A binder for this site on SsrA-binding protein has to cover exposed nonpolar side chains while accommodating the charges and backbone polar groups around them. The starting design is a 63-residue minibinder that faces the site with three strands and a helix. All structures and outcomes here are computed predictions, and none is a laboratory measurement.

Target sequence: MLNLVKDKYMPVLADNKKAYYNYQILEEFEAGLVLSGPEVKAAKLGHINLHGSFVSISPEGAVIKNMHISPYLKAKIAQINYEPAKTRQLLLNKQEIDHLIGKNQEKGLTIVPLSVYTTRRLVKVKIALVKGKKEFDKRQTIKKRDTNREIARKLKNRF

Starting binder sequence: MKKYYRFKLYFKADDEDGSFTVTASDKDEAMEKARKFVRAFVKDQGLDPDDVIVKLESERDVD

A model of the two together, with the target as the first chain:
């Protein structure tokens, strides 16, 4: 059950604004983001960048690639050999993983992060199944609107 | 021979679930890896370990 009131108090740590320009958003999901303690601290300082990042999904789970988190300067020993853009694990339930695996095989679909934020004590990422935009699509989308929208049904999905 | 072991992760305070996978030769090794993962995650996120439940959900062969 989605509680939208809490979203107004959620600190947003990073946004992928270019994703909204480059892609049509088909479905959105909320995933847990597995970070180390120093990475959580750096991300909360806003030292996280989603540019060029994407989500890779397999039966083993979901990972986010090319997401940059700067080292946390006060944690030198804990971050020896740290890679700021290393692959990081996402937490999704089994049903979400299986659904995304099926969709990821469709041509032209990809999964990208839209934003990173916190809820209570967990660092979360909103990810989306997206389709690339083409210039001519803007001319045709106005006439193809349907009163029964798949997106409205998806708004009732739970975490 | 190694297998993939999928674990369900349930966060009681948030009423949310997730999953993760480890590779291991048997269930005992998989459980130990899962406990280590959860312990690290709980510490890194500042969670109460008693608020997180982990259970084996499934297993499959590696290729």

Each variant is made from the best design so far and compared with it, and its mutations are kept only if it improves on that design. All mutations are in the binder.

## Variant 1: Ala13Glu

Ala13Glu, in a binder loop, is predicted to disfavor binding. Ala13 has no steady contact with the target, and the variant cannot be placed reliably, so contacts do not explain the loss.

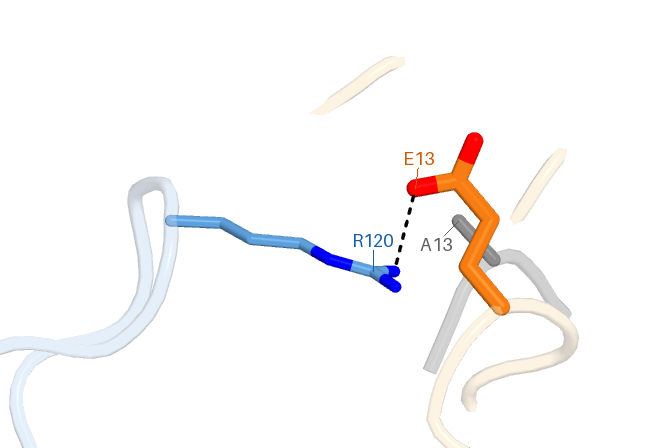
Ala13Glu is shown near target Arg120, with the old side chain gray, the new one orange and the target's residues blue. Only one of the repeated predictions is pictured each time, with dashes for its possible hydrogen bonds; some don't hold up in repeat predictions, and the text doesn't count them.

## Variant 2: Glu16Gly, Thr21Tyr, Phe37Ile

With Glu16Gly, Thr21Tyr and Phe37Ile, predicted binding trails far behind that of the starting design. Originally, strand 2 residues Glu16 and Thr21 form a salt bridge to target Lys124 and a hydrogen bond to the backbone of target Glu60, respectively, while helix residue Phe37 rests on target Val34. No dependable complex emerges, and the loss cannot be assigned to one mutation.

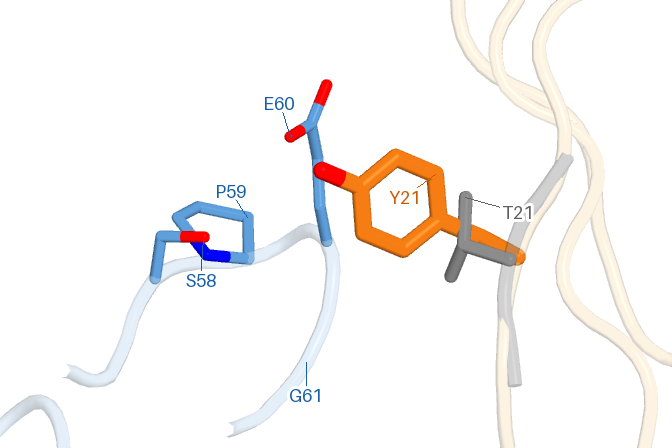
Thr21Tyr is overlaid on the earlier design's pose, beside target Pro59 and Glu60.

## Variant 3: Glu57Trp

Provided Glu57Trp is present, the binder's hold is expected to loosen. Glu57, on strand 3, lies against target Lys94. The tryptophan's placement is uncertain, but a bulky neutral ring may suit this lysine less well than a carboxylate does.

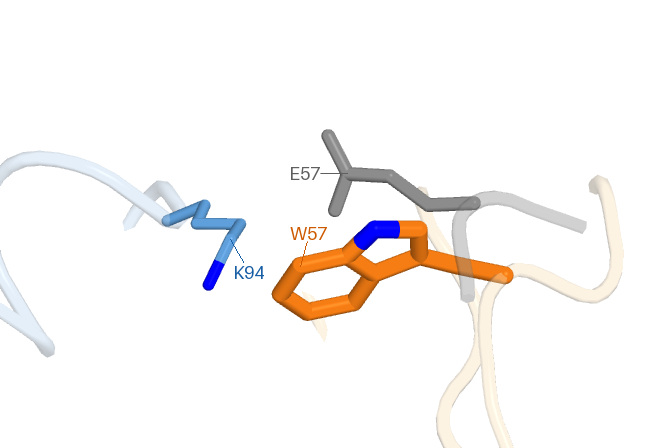
Glu57Trp is shown with target Lys94.

## Variant 4: Glu16Ile, Asp17Gln, Phe41Val

Should the binder carry Glu16Ile, Asp17Gln and Phe41Val, its predicted affinity falls sharply. The mutations alter the salt-bridge partner of target Lys124, the hydrogen-bond partner of target Asn93 and the helix ring that covers target Val34, Leu91 and Leu122, respectively. Valine probably cannot span that patch, although the new arrangement is unresolved and any of the changes could contribute.

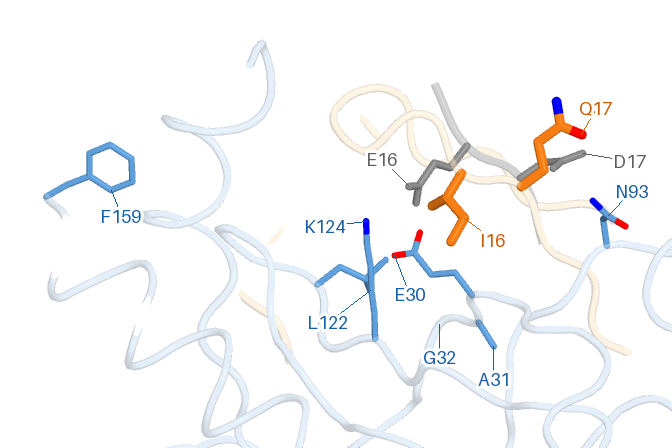
Glu16Ile and Asp17Gln appear with target Glu30, Asn93, Leu122 and Lys124.

## Variant 5: Phe20Thr

Relative to the starting design, Phe20Thr greatly weakens the modelled association. Phe20, on strand 2, only grazes target Gln89 and Leu91, and the variant has no well-defined binding mode. Such light contact hardly explains the loss; the ring may instead support the binder's own fold.

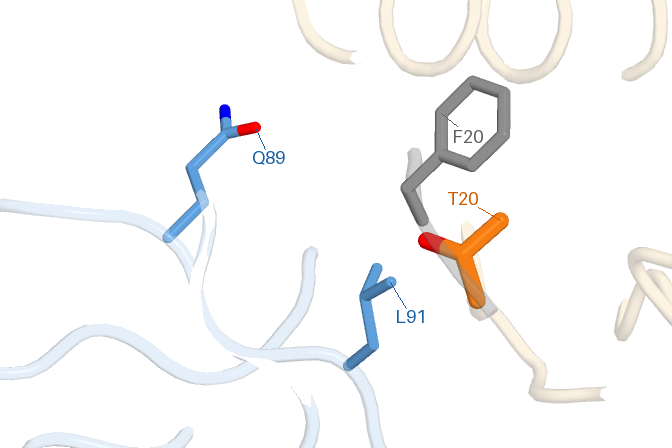
Phe20Thr is shown with target Gln89 and Leu91.

## Variant 6: Ser58Glu

The complex bearing Ser58Glu is predicted to be much tighter than the starting complex. Ser58, on strand 3, has no persistent target contact, whereas glutamate just reaches target Lys94, plausibly adding electrostatic attraction. Binder Arg6 trades its hydrogen bond to the backbone of target Pro59 for a salt bridge with target Asp98, and binder Phe37 gains contact with target Leu91. Ser58Glu is carried forward.

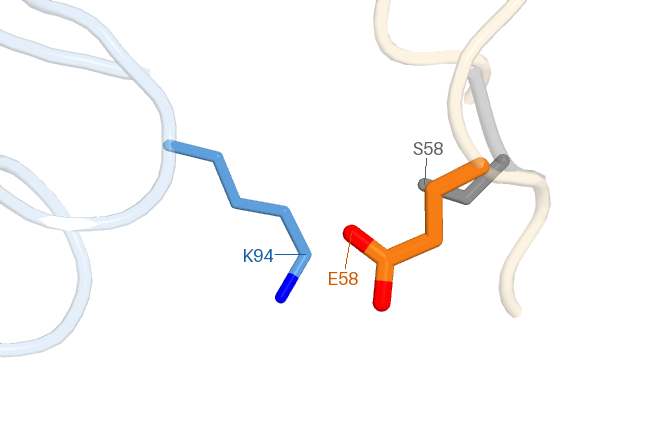
Ser58Glu appears beside target Lys94.

## Variant 7: Glu16Arg, Phe37Met, Phe41Val

Together, Glu16Arg, Phe37Met and Phe41Val are predicted to strongly disfavor binding. Arginine reverses the charge that pairs with target Lys124, though it might suit nearby target Glu30. The helix also loses the rings that cover target Val34, Gln89, Leu91 and Leu122. Reduced nonpolar coverage is a plausible cause, but no mutation is isolated and the new contacts are uncertain.

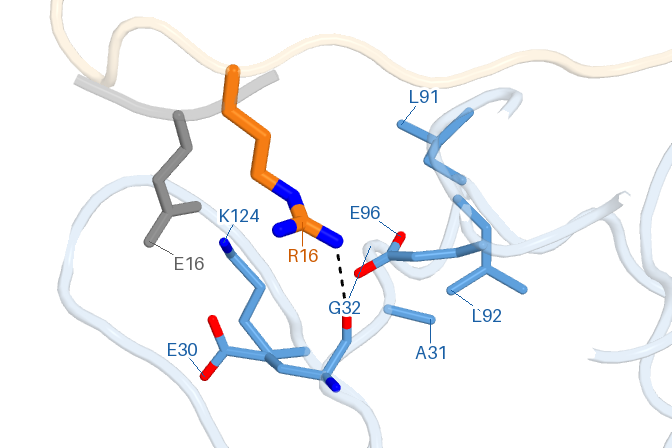
Glu16Arg is shown with target Glu30, Glu96 and Lys124.

## Variant 8: Asp44Gly

Predicted binding by the Asp44Gly variant falls far short of the best design so far. Helix residue Asp44 sits against target Ser36 and Gly37 and hydrogen bonds to the latter's backbone. The variant cannot be positioned with confidence; glycine presumably gives up these contacts and may also destabilize the helix.

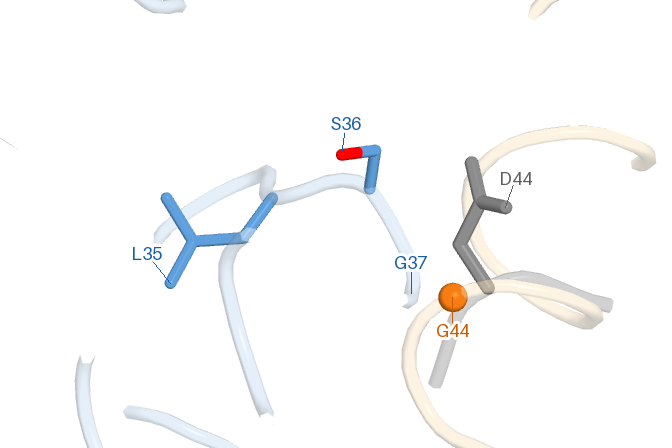
Asp44Gly appears with target Leu35, Ser36 and Gly37.

## Variant 9: Phe11Val, Glu16Ile, Gly18Asn

With Phe11Val, Glu16Ile and Gly18Asn present, the binder's hold is expected to loosen. On strand 1, Val11 only brushes target Leu122, against which Phe11 packs. Ile16 loses the salt bridge to target Lys124, while Asn18 gains contact with target Leu91 as binder Leu9 and Phe37 lose theirs. The lost packing and charge pairing may together outweigh the gains.

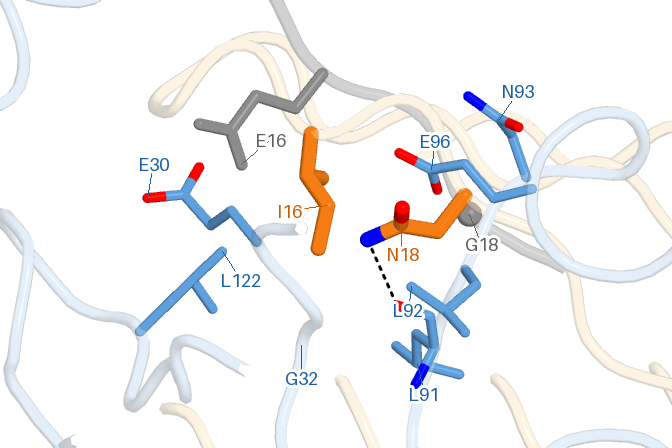
Glu16Ile and Gly18Asn are shown with target Glu30, Gly32, Leu91 and Asn93.

## Variant 10: Thr21Val, Asp50Glu

Should the binder carry Thr21Val and Asp50Glu, its predicted affinity rises. Valine keeps threonine's branched shape and its packing against target Glu60, while loop position 50 has no steady target contact in either form. Binder Glu58 settles against target Lys94, and binder Arg6 loses its salt bridge to target Asp98. These shifts do not clearly explain the gain or single out either mutation. Both are carried forward.

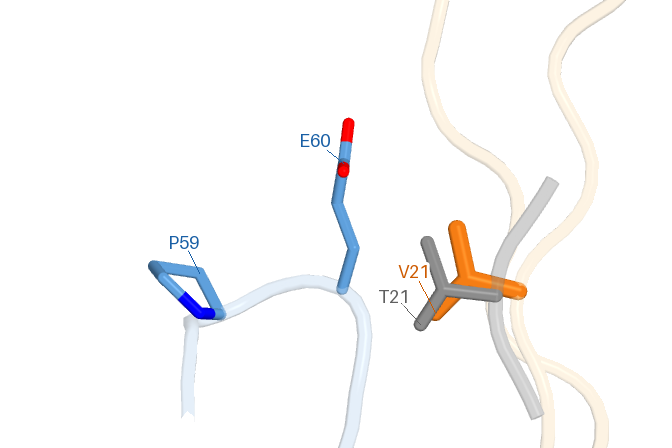
Thr21Val appears beside target Pro59 and Glu60.

## Variant 11: Gln45Glu

Relative to the best design so far, Gln45Glu greatly weakens the predicted association. Helix residue Gln45 hydrogen bonds to the backbone of target Leu33 and Val123. Glutamate is similar in size but cannot donate hydrogen bonds. Its position is unresolved, but burying a charge among backbone carbonyls and nonpolar side chains is probably costly.

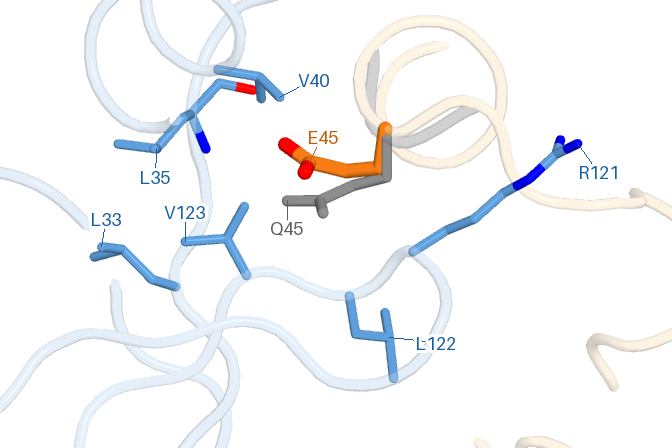
Gln45Glu is overlaid on the earlier design's pose, with target Leu33, Val40, Leu122 and Val123.

## Variant 12: Tyr4Arg, Val21His

The complex bearing Tyr4Arg and Val21His is predicted to be much looser than with the best design so far. On strand 1, Arg4 replaces tyrosine's hydrogen bond to target Glu60 with a salt bridge, and His21 adds hydrogen bonds to the backbone of target Pro59 and Glu60. Elsewhere, binder Arg6 approaches the like charge of target Lys94, and binder Asp14 exchanges contact with target Leu122 for a salt bridge to target Arg120. The added polar contacts may not repay the cost of shedding water.

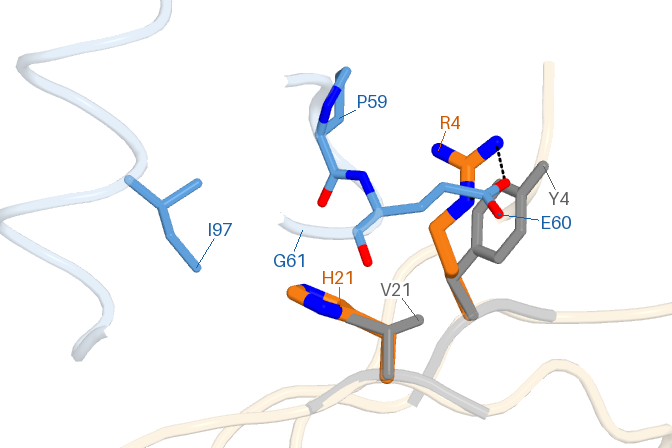
Val21His and Tyr4Arg are shown with target Pro59, Glu60, Gly61 and Ile97.

## Variant 13: Phe41Trp

Phe41Trp, within the binding helix, is predicted to strongly disfavor binding. Phe41 fits against target Val34, Leu91 and Leu122, whereas the tryptophan variant finds no convincing placement. Since both side chains are aromatic, this patch appears sensitive to size and shape.

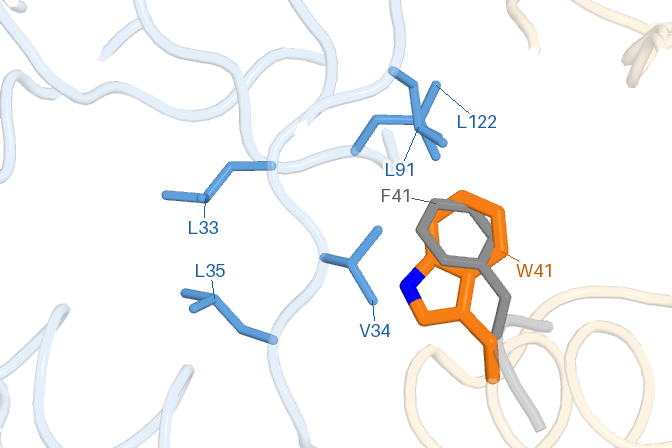
Phe41Trp appears with target Val34, Leu91 and Leu122.

## Variant 14: Tyr4Arg, Ser19Asp

With Tyr4Arg and Ser19Asp, computed binding lags far behind the best design so far. Arg4 again pairs with target Glu60. On strand 2, Asp19 keeps the backbone pairing with target Leu92 but replaces serine's additional hydrogen bond to that residue with one to the backbone of target Lys94. Tyr4Arg is shared with variant 12, which casts suspicion on it without isolating it.

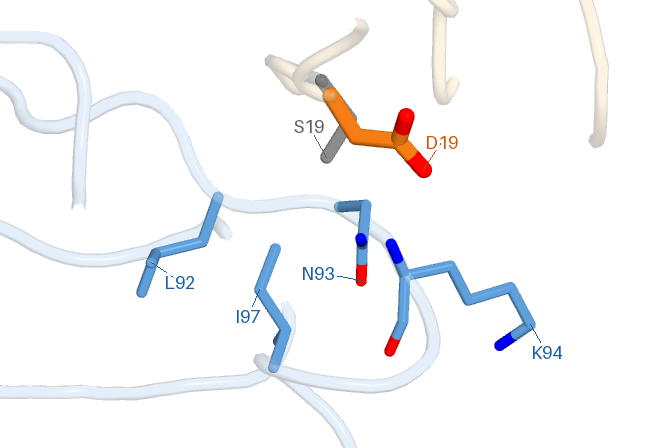
Ser19Asp is shown with target Leu92, Asn93, Lys94 and Ile97.

## Variant 15: Arg6Lys

Provided Arg6Lys is present, the binder's hold is expected to loosen greatly. Arg6, on strand 1, lies along target Lys94, and the variant's contacts cannot be assigned reliably. Because the charge is conserved, the reach or hydrogen-bonding geometry of arginine's flat guanidinium group probably matters.

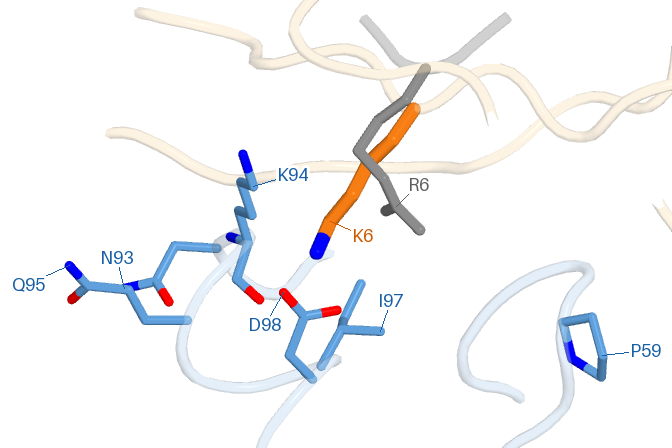
Arg6Lys appears with target Pro59, Lys94 and Asp98.

## Variant 16: Phe37Asp

Should the binder carry Phe37Asp, its predicted affinity drops steeply. In the best design so far, Phe37 leans on target Gln89 and Leu91. The variant's binding mode is unclear, but a short, charged side chain is probably a poor cover for the leucine and may weaken the helix.

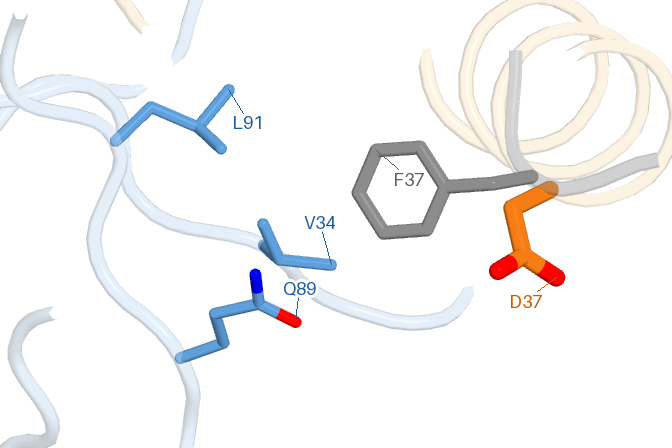
Phe37Asp is overlaid on the earlier design's pose, with target Val34, Gln89 and Leu91.

## Variant 17: Leu9Ile, Gly18Lys, Gln45Asn

Relative to the best design so far, Leu9Ile, Gly18Lys and Gln45Asn strengthen the predicted association. Ile9, on strand 1, loses contact with target Leu91. Where glycine hardly meets the target, Lys18 lies across target Leu91 and Leu92 and hydrogen bonds to the backbone of target Glu30. The shorter Asn45 gives up glutamine's hydrogen bonds and rests on target Leu122.

Lysine's long nonpolar stem and polar tip may account for the gain, although it is not tested alone. The hydrogen bond from binder Asp17 to target Asn93 disappears, suggesting that it is dispensable. All three mutations are carried forward.

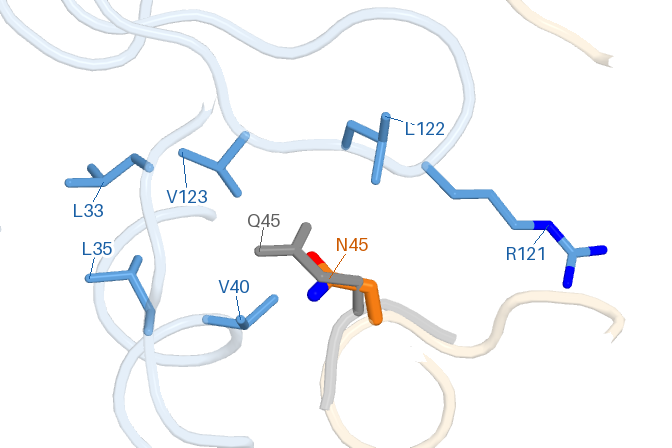
Gln45Asn is shown with target Leu33, Leu122 and Val123.

## Variant 18: Asn45Tyr

The complex bearing Asn45Tyr is predicted to be tighter than with the best design so far. Tyrosine keeps the contact with target Leu122, extends to target Val40 and Val123, and restores a hydrogen bond to the backbone of target Leu33. An uncharged ring tipped with a hydroxyl seems to suit both the nonpolar walls and the polar backbone of this pocket. Asn45Tyr is retained.

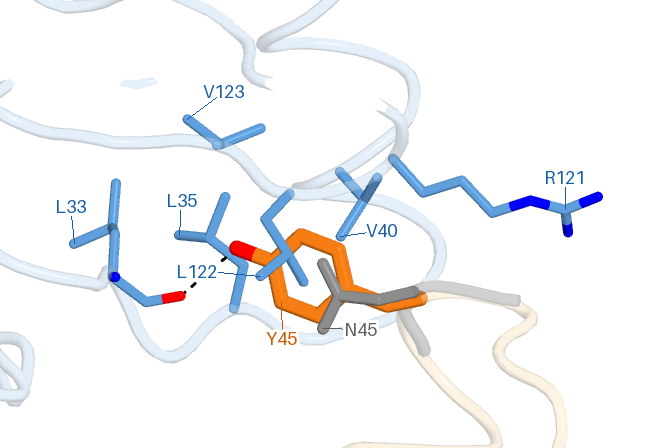
Asn45Tyr appears with target Leu33, Val40, Leu122 and Val123.

## The resulting design and the target's preferences

Variant 18 is the best design overall and is predicted to bind far better than the start. It carries Leu9Ile, Gly18Lys, Thr21Val, Gln45Tyr, Asp50Glu and Ser58Glu.

Final binder sequence: MKKYYRFKIYFKADDEDKSFVVTASDKDEAMEKARKFVRAFVKDYGLDPEDVIVKLEEERDVD

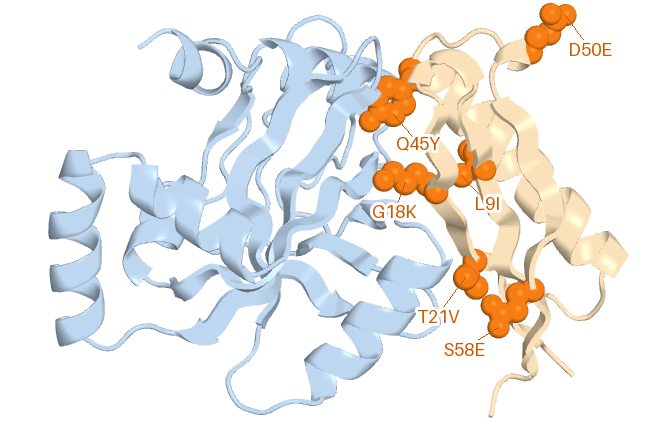
The whole final complex is shown with the target pale blue, the binder pale orange and the side chains that differ from the start as orange spheres.

The predictions favor a closely fitted aromatic cover for target Val34, Leu91 and Leu122, supplied by binder Phe37 and Phe41 and probably assisted by Phe11. Beside it, they favor an uncharged residue at binder position 45, with tyrosine preferred to asparagine, and Asp44 against the backbone of target Gly37. On strand 2, the favored design retains Phe20, pairs Ser19 with the backbone of target Leu92 and Glu16 with target Lys124, and adds Lys18 and Val21. Of these, only Phe20 is tested in isolation.

Around target Lys94, the predictions favor glutamates at binder positions 57 and 58, together with arginine at position 6. They argue against a negative charge at binder positions 13, 37 and 45, tryptophan at 41 or 57, glycine at 44 and, less certainly, arginine at 4. Even conservative exchanges such as Arg6Lys and Phe41Trp sharply reduce predicted binding, so side-chain shape appears to need as much attention as chemical class.